Q: A loop proline sits between helix and strand on this face of the target, 2-amino-4-hydroxy-6-hydroxymethyldihydropteridine pyrophosphokinase, a folate pathway enzyme from Gammaproteobacteria.

The target sequence is: MTAITAYIGLGSNLDDPRQQLQRALQALANMPDSTLLNASPFYRSAPLAGMAQNDYCNAVAAIATTLTARQLLQQLQQIENQQGRIRQQRWASRTLDLDLLLYDNAVIHTADLQVPHYALHQRPFVVFPLLDIAPDLKLPDGTALRDLAEQLSREGLSVF

The starting 92-residue minibinder is: SRVRLSREEKREIFIRLRRRFKRILARIRELYEEMKGKDEYRRALIGQQIFVLEANLGSAKNGIKRIGDPKYEEIARKMFESKRKFIERLRQ

Predicted complex (target, then binder):
């Protein structure tokens, strides 16, 4: 069993999204059979003028793991649930999103698991943080991450 | 039904985890030095590397606790108290 590198997208729009992402990173570091390798800076997305929305905070993490992609997804879902439970209000519209972006060079398409993540190449708040920690990354289809970034805009995206 | 760790196995696990802990602390010190004089973006990158390493210190502490031996747990507690003071000094 050889460890592989997986990439995790993190997002939150809770009252203290930096703290939510920091707690999530600590949880990733404590997952079984896994090691947290790196994390991007936290990014803030602000809406265009005249559209008041809560700030979103995004980051990407790299982990080394011997978990299968399905086992890893289950761990991510467990972390999402546990951080939601820490808030005592079950009616709150507060979320932590943990997305499995990439699992080594695997291509997986099942009803409940898609790797590479379905919307990865369309999201600047995923692509640019991923580029920070994996500038030479190529997707399983051979596409260079740098080429994707050239087709996307950094507008409205800033380091927290 | 399950084989418990021998005294020698516990010692070897502890030595390995303590060595990892010391390597991580040394790297954190280096990163705080590299951070000096850098622009905001570079400091954010290095700051996240430091945060990742601090999270891995916590993981190493949890590994020592899982040995299940009070001797090693007491040593780990003292190591983490000393680490807290060391890191706080670096942040100044």
């Amino acid at each position: 069993m050889t460890a592989i590198t997986a990439y995790i997208g993190l997002g939150s729009n809770l009252d203290d999204p930096r703290q939510q992402l920091q707690r999530a990173l600590q949880a990733l570091a404590n997952m079984p059979d896994s090691t947290l390798l790196n994390a991007s800076p936290f990014y803030r997305s602000a809406p265009l003028a005249g559209m008041a929305q809560n700030d979103y905070c995004n980051a990407v993490a790299a982990i080394a793991t011997t978990l299968t992609a399905r086992q890893l997804l289950q761990q991510l879902q467990q972390i999402e649930n546990q951080q939601g439970r820490i808030r005592q209000q079950r009616w709150a519209s507060r979320t932590l999103d943990l997305d499995l972006l990439l699992y080594d060079n695997a291509v997986i398409h099942t009803a409940d698991l898609q790797v590479p993540h379905y919307a990865l190449h369309q999201r600047p708040f995923v692509v640019f943080p991923l580029l920070d920690i994996a500038p030479d990354l190529k997707l399983p289809d051979g596409t260079a991450l740098r080429d994707l970034a050239e087709q996307l805009s950094r507008e409205g995206l800033s380091v927290f | 039904s399950r084989v418990r760790l021998s005294r020698e196995e516990k010692r070897e696990i502890f030595i390995r985890l303590r060595r990892r802990f010391k390597r991580i602390l040394a790297r954190i010190r280096e990163l705080y030095e590299e951070m000096k004089g850098k622009d905001e973006y570079r400091r954010a990158l290095i700051g996240q590397q430091i945060f990742v390493l601090e999270a891995n210190l916590g993981s190493a502490k949890n590994g020592i606790k899982r040995i299940g031996d009070p001797k090693y747990e007491e040593i780990a507690r003292k190591m983490f108290e000393s680490k807290r003071k060391f890191i706080e000094r670096l942040r100044q």

How do they meet?

A: Every structure and outcome here is a computed estimate, not a measurement. The binder uses its second helix. Its A44, L45 and Q48 surround that proline, the target's P41, and Q48 hydrogen-bonds to the backbone of target S40. Binder F51 and A55 lie against a target helix, and V52 against a strand. Binder Y41, N56 and N62 hydrogen-bond to the target's D132, L36 backbone and N30, respectively.

Q: Does the binder swap F21T make binding tighter or looser than at the start?

A: Tighter, by prediction, so it becomes the current lead. Position 21 is in the binder's first helix, and neither the aromatic ring nor the small polar threonine keeps any contact with the target. The interface offers no explanation.

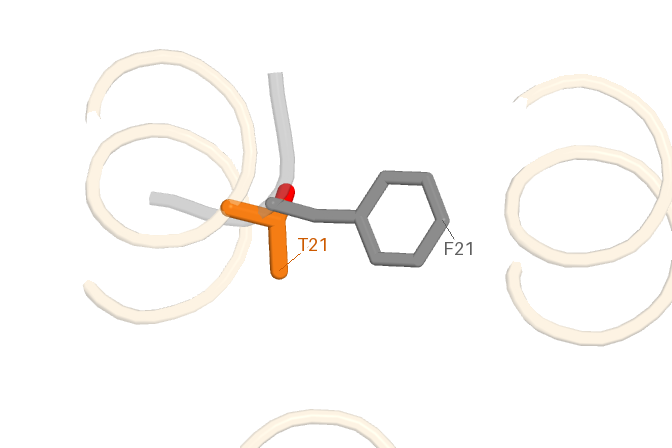
F21T is shown with no target residue close enough to draw; close-ups color the old side chain gray, the new one orange and target residues blue. The close-ups each come from a single predicted structure, whose polar contacts are dashed; the description keeps to bonds found in a majority of the models.

Q: Might Y41E/Q49H/F51Y/A55V be expected to bind more poorly than the current lead?

A: Yes, far poorer binding is expected, and the lead stays. Glutamate at 41 loses tyrosine's contact with target D132, plausibly because two acids repel. Y51 keeps the target's Q22 and L25 but loses Q26, which V55 still touches, and H49 settles against target N38. The hydrogen bond to target N30 passes from binder N62 to S59. No single swap can be blamed.

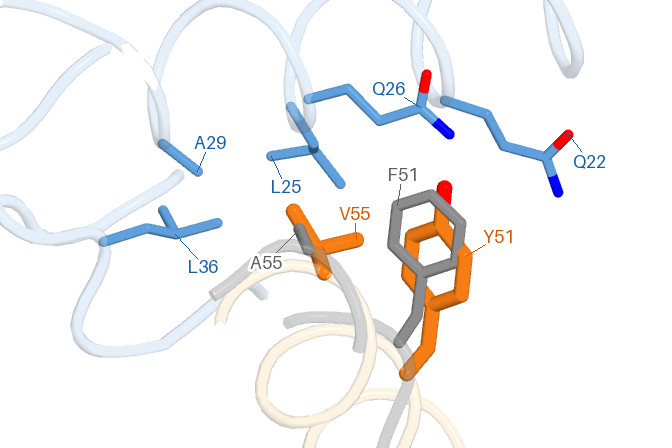
F51Y and A55V are shown with target Q22, L25, Q26, A29 and L36.

Q: Is L45F/F51Q/V52E/S59G affinity-enhancing, affinity-reducing or neutral?

A: Strongly affinity-reducing in the prediction, with no reliable placement on the target, so it is dropped. In the lead, L45 covers the target's P41 and D132, F51 its helix and V52 its strand, while S59 hydrogen-bonds to the backbone of target A29. Making two hydrophobic contacts polar could be costly, but four changes leave the cause open.

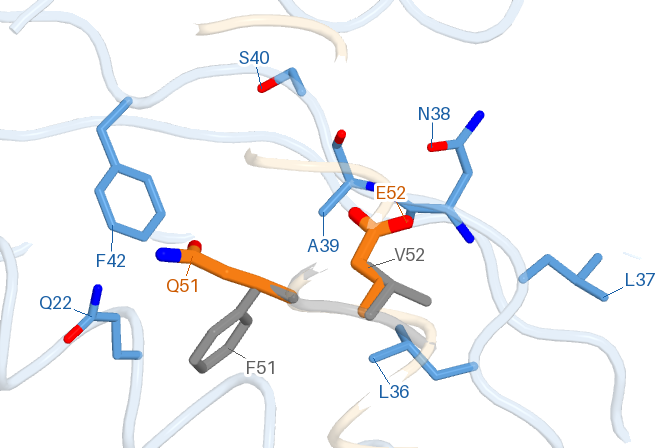
V52E and F51Q are laid onto the earlier pose, near target Q22, L36, N38 and A39.

Q: How does S59A alone change affinity?

A: It probably raises it, and the swap joins the current lead. Serine's hydrogen bond to the backbone of target A29 gives way to alanine resting against that residue. A methyl group may suit this close approach between helices better than a hydroxyl, and alanine also favors helix formation.

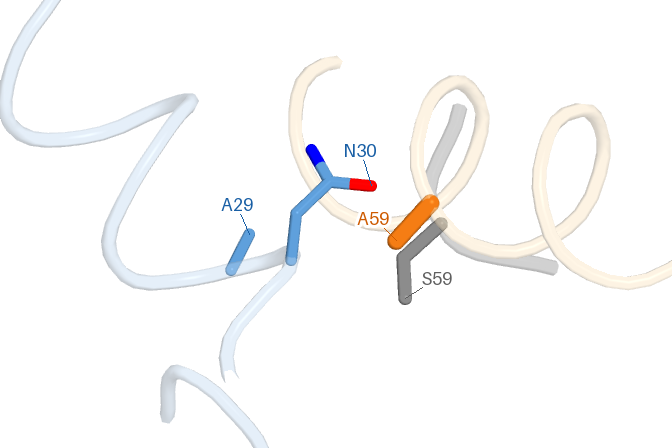
S59A is shown with target A29 and N30.

Q: Is binding worse or better with A55L?

A: Worse, as modelled, so alanine stays. Leucine adds target L25 to alanine's contact with Q26, and binder Q48 gains target A39. But the binder's A44, F51 and A59 lose the target's P41, Q26 and A29, respectively. The larger side chain seems to prop the surfaces apart.

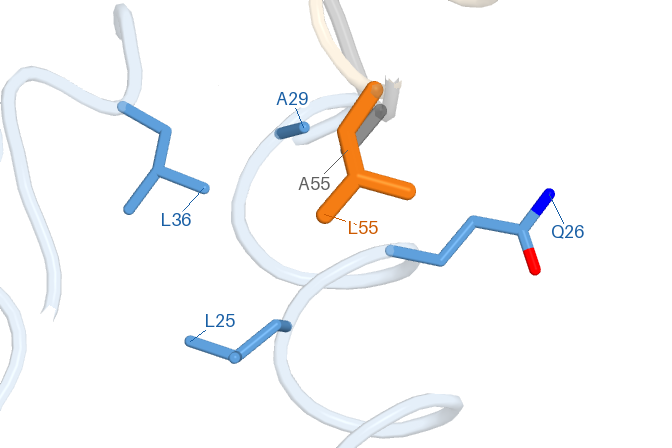
A55L is shown with target L25, Q26, A29 and L36.

Q: Does Q49R bind more tightly or more loosely than the current lead?

A: Neither; it is predicted to bind about as well, and the lead is unchanged. Glutamine only grazes target N38, and arginine does the same, finding no partner for its positive charge.

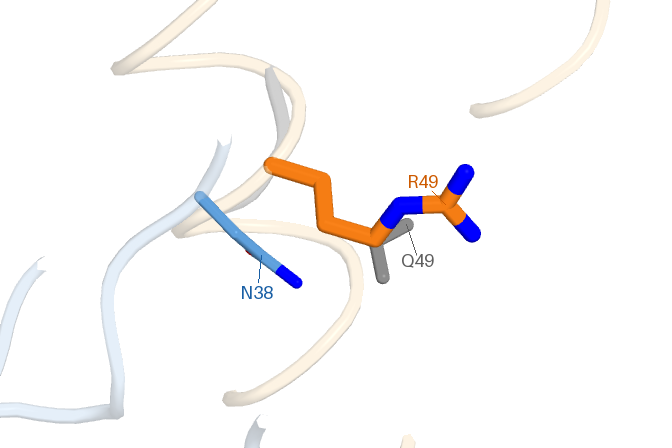
Q49R is shown with target N38.

Q: Might Q49S/F51H/V52I/A59L weaken binding?

A: Yes, much weaker binding is expected, so none of it is kept. I52 and L59 retain their predecessors' partners, but S49 leaves target N38, and H51 merely brushes Q22 where phenylalanine covered the target's Q22, L25 and Q26. The binder shifts, its Q48 trading target P41 for A39, its A55 losing Q26 and its N56 losing the L36 backbone bond. Binder K71 gains a salt bridge to target D33 and contact with T66, apparently too little compensation.

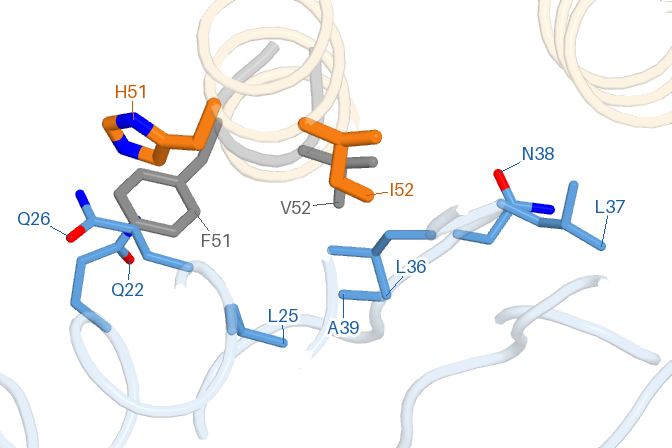
V52I and F51H are shown with target Q22, L25, Q26 and L36 through A39.

Q: How would you classify D39E: enhancing, reducing or neutral?

A: Neutral, by prediction, and it is not carried forward. The swap lengthens a side chain in a binder loop while keeping its charge, and neither version has lasting contact with the target.

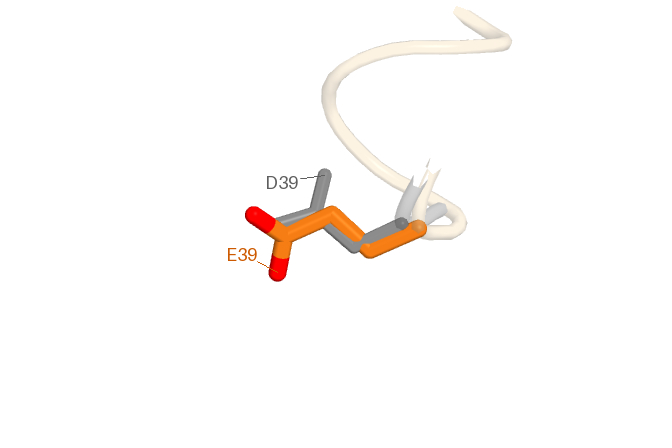
D39E is shown with no target residue near enough to draw.

Q: What does A59N do to affinity?

A: It probably lowers it, so the lead keeps alanine. Asparagine hydrogen-bonds to the backbone of target A29, as serine did, and binder Y41 picks up target V159. However, binder A55 loses target Q26, and N62 loses its bond to target N30. Both polar residues tried singly here trail alanine, suggesting that a snug fit matters more than this hydrogen bond.

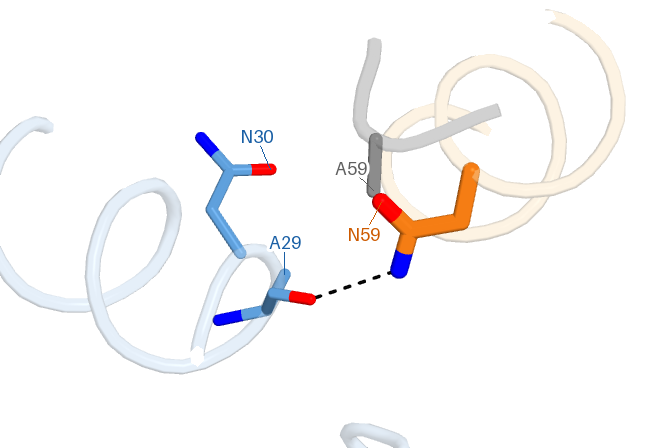
A59N is shown with target A29 and N30.

Q: Is binding worse or better with V52A?

A: Far worse in the prediction, and valine stays. Valine spans the target's L36, N38 and A39; alanine reaches L36 and N38 but misses A39, and binder F51 loses target Q26. Removing two methyl groups probably leaves a gap in the middle of the interface.

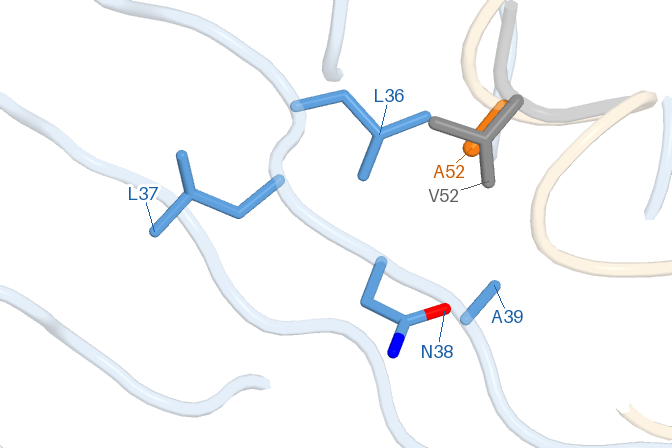
V52A is shown with target L36, L37, N38 and A39.

Q: Does A59P tighten or loosen binding?

A: It is predicted to loosen it, so the lead stands. Alanine rests against target A29, whereas proline only skims A29 and N30. Proline also lacks the backbone NH that a helix uses for hydrogen bonding, and may distort the binder here.

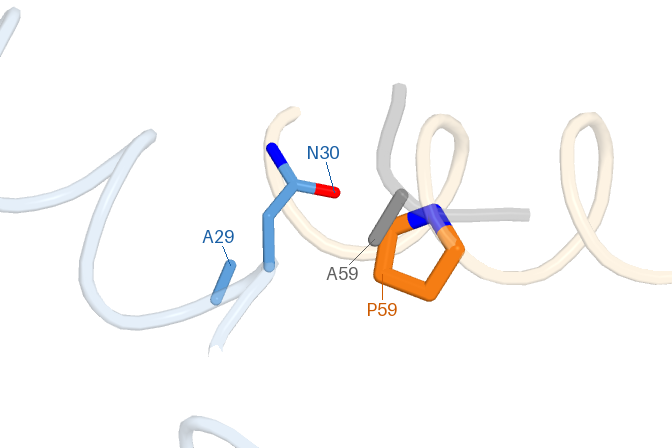
A59P is shown with target A29 and N30.

Q: Might Y41F/V52L/N56E/N62L be expected to bind more poorly?

A: Yes, far more poorly; no dependable bound arrangement emerges, and it is set aside. The swaps alter all the side chains that hydrogen-bond to the target's D132, L36 backbone and N30, while enlarging the residue on the strand. Glutamate, for instance, cannot ordinarily donate a hydrogen bond as asparagine can. The individual costs cannot be separated.

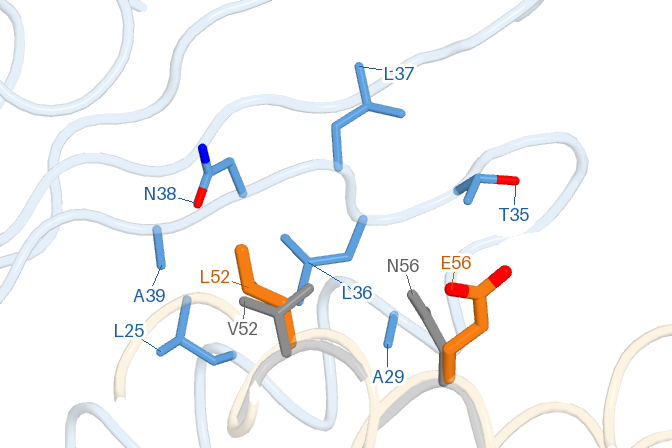
V52L and N56E are laid onto the earlier pose, near target L25, A29 and T35 through A39.

Q: Is Y41R enhancing, reducing or neutral for affinity?

A: Strongly reducing, as computed, so tyrosine remains. Arginine replaces tyrosine's hydrogen bond and packing against target D132 with a salt bridge, and hydrogen-bonds to target Y43. But it also approaches the positively charged target R154, the binder shifts, and its Q48 loses the bond to the target's S40 backbone. Repulsion and displacement may outweigh the new pairing.

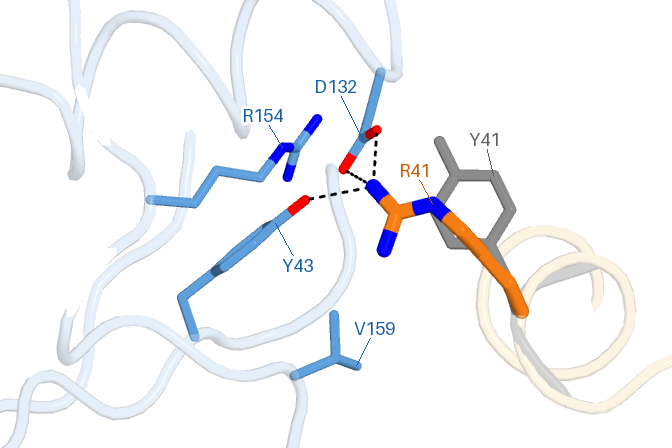
Y41R is shown with target Y43, D132, R154 and V159.

Q: How does V52Y change affinity?

A: It probably lowers it sharply, and it is discarded. Valine fits against the target's L36, N38 and A39, but with tyrosine the binder has no trustworthy position. The ring is presumably too large. Together with V52A, this suggests a narrow size requirement.

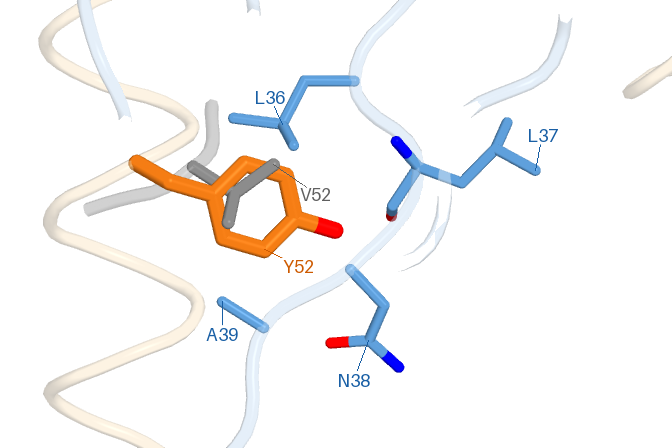
V52Y is laid onto the earlier pose, beside target L36, L37, N38 and A39.

Q: Is binding worse or better with Q49E?

A: Much worse, by prediction, with no convincing docked arrangement, so glutamine stays. Its faint contact with target N38 does not explain so large an effect. Since glutamate is nearly the same shape and arginine is tolerated, negative charge may be the difficulty.

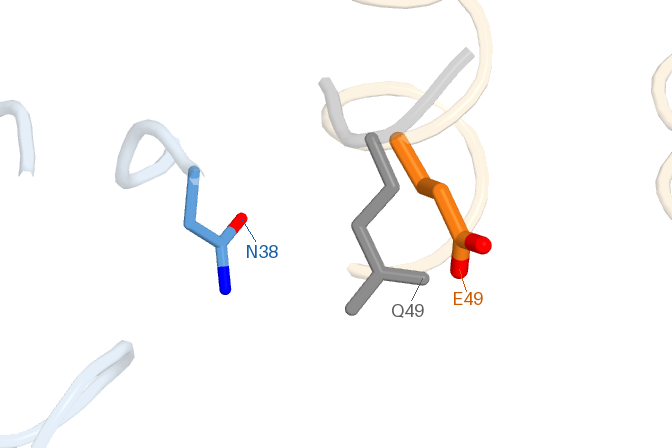
Q49E is laid onto the earlier pose, beside target N38.

Q: Does Y41H/R42E/L45I/L53G bind more tightly or more loosely than the current lead?

A: More tightly, by prediction, and it takes over as the lead. Histidine keeps the hydrogen bond to target D132 without tyrosine's packing, and isoleucine covers the target's P41 and D132 as leucine did. Binder positions 42 and 53 make no stable target contact before or after. The contacts do not account for the gain, and no single swap can claim it.

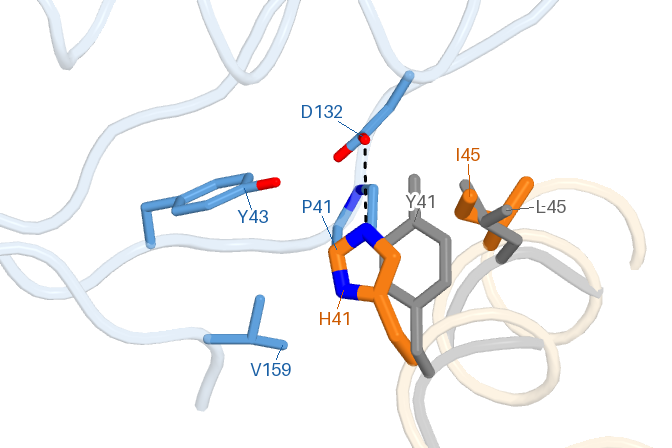
Y41H and L45I are shown with target P41, Y43, D132 and V159.

Q: Which design is best overall?

A: That one, carrying F21T/Y41H/R42E/L45I/L53G/S59A. It is predicted to bind far better than the start, with a confidently modelled interface.

Its sequence is: SRVRLSREEKREIFIRLRRRTKRILARIRELYEEMKGKDEHERAIIGQQIFVGEANLGAAKNGIKRIGDPKYEEIARKMFESKRKFIERLRQ

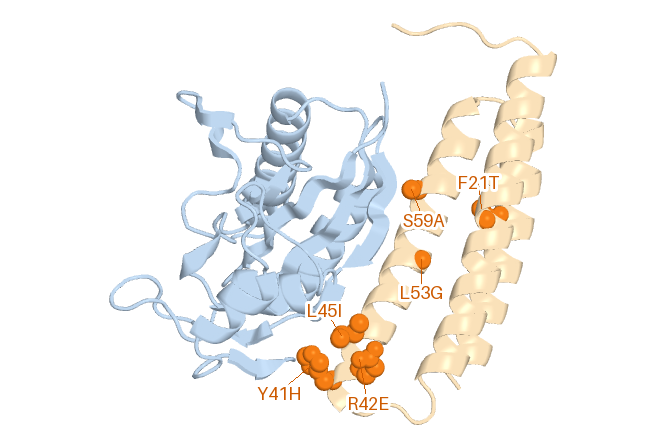
The final complex shows the target in pale blue, the binder in pale orange and side chains that differ from the start as orange spheres.

Q: What does this target want from a binder?

A: The predictions favor one closely fitted helix. At its center, binder position 52 wants a valine-sized hydrophobic side chain against the target's L36, N38 and A39. Alanines at 55 and 59 suit the close approach to target Q26, A29 and N30. The best designs also keep F51 on the target's Q22, L25 and Q26, and A44 with leucine or isoleucine at 45 over target P41, though no step tests these alone.

Around that core, they hold neutral hydrogen-bonding groups: histidine or tyrosine at 41 for target D132, Q48 and N56 for the target's S40 and L36 backbone, and N62 for target N30.

The predictions argue against arginine at 41, glutamate at 49, a much smaller or larger residue at 52, leucine's bulk at 55, and polar residues or proline at 59. A new hydrogen bond or salt bridge appears to be a poor trade here when it disturbs the neighboring contacts.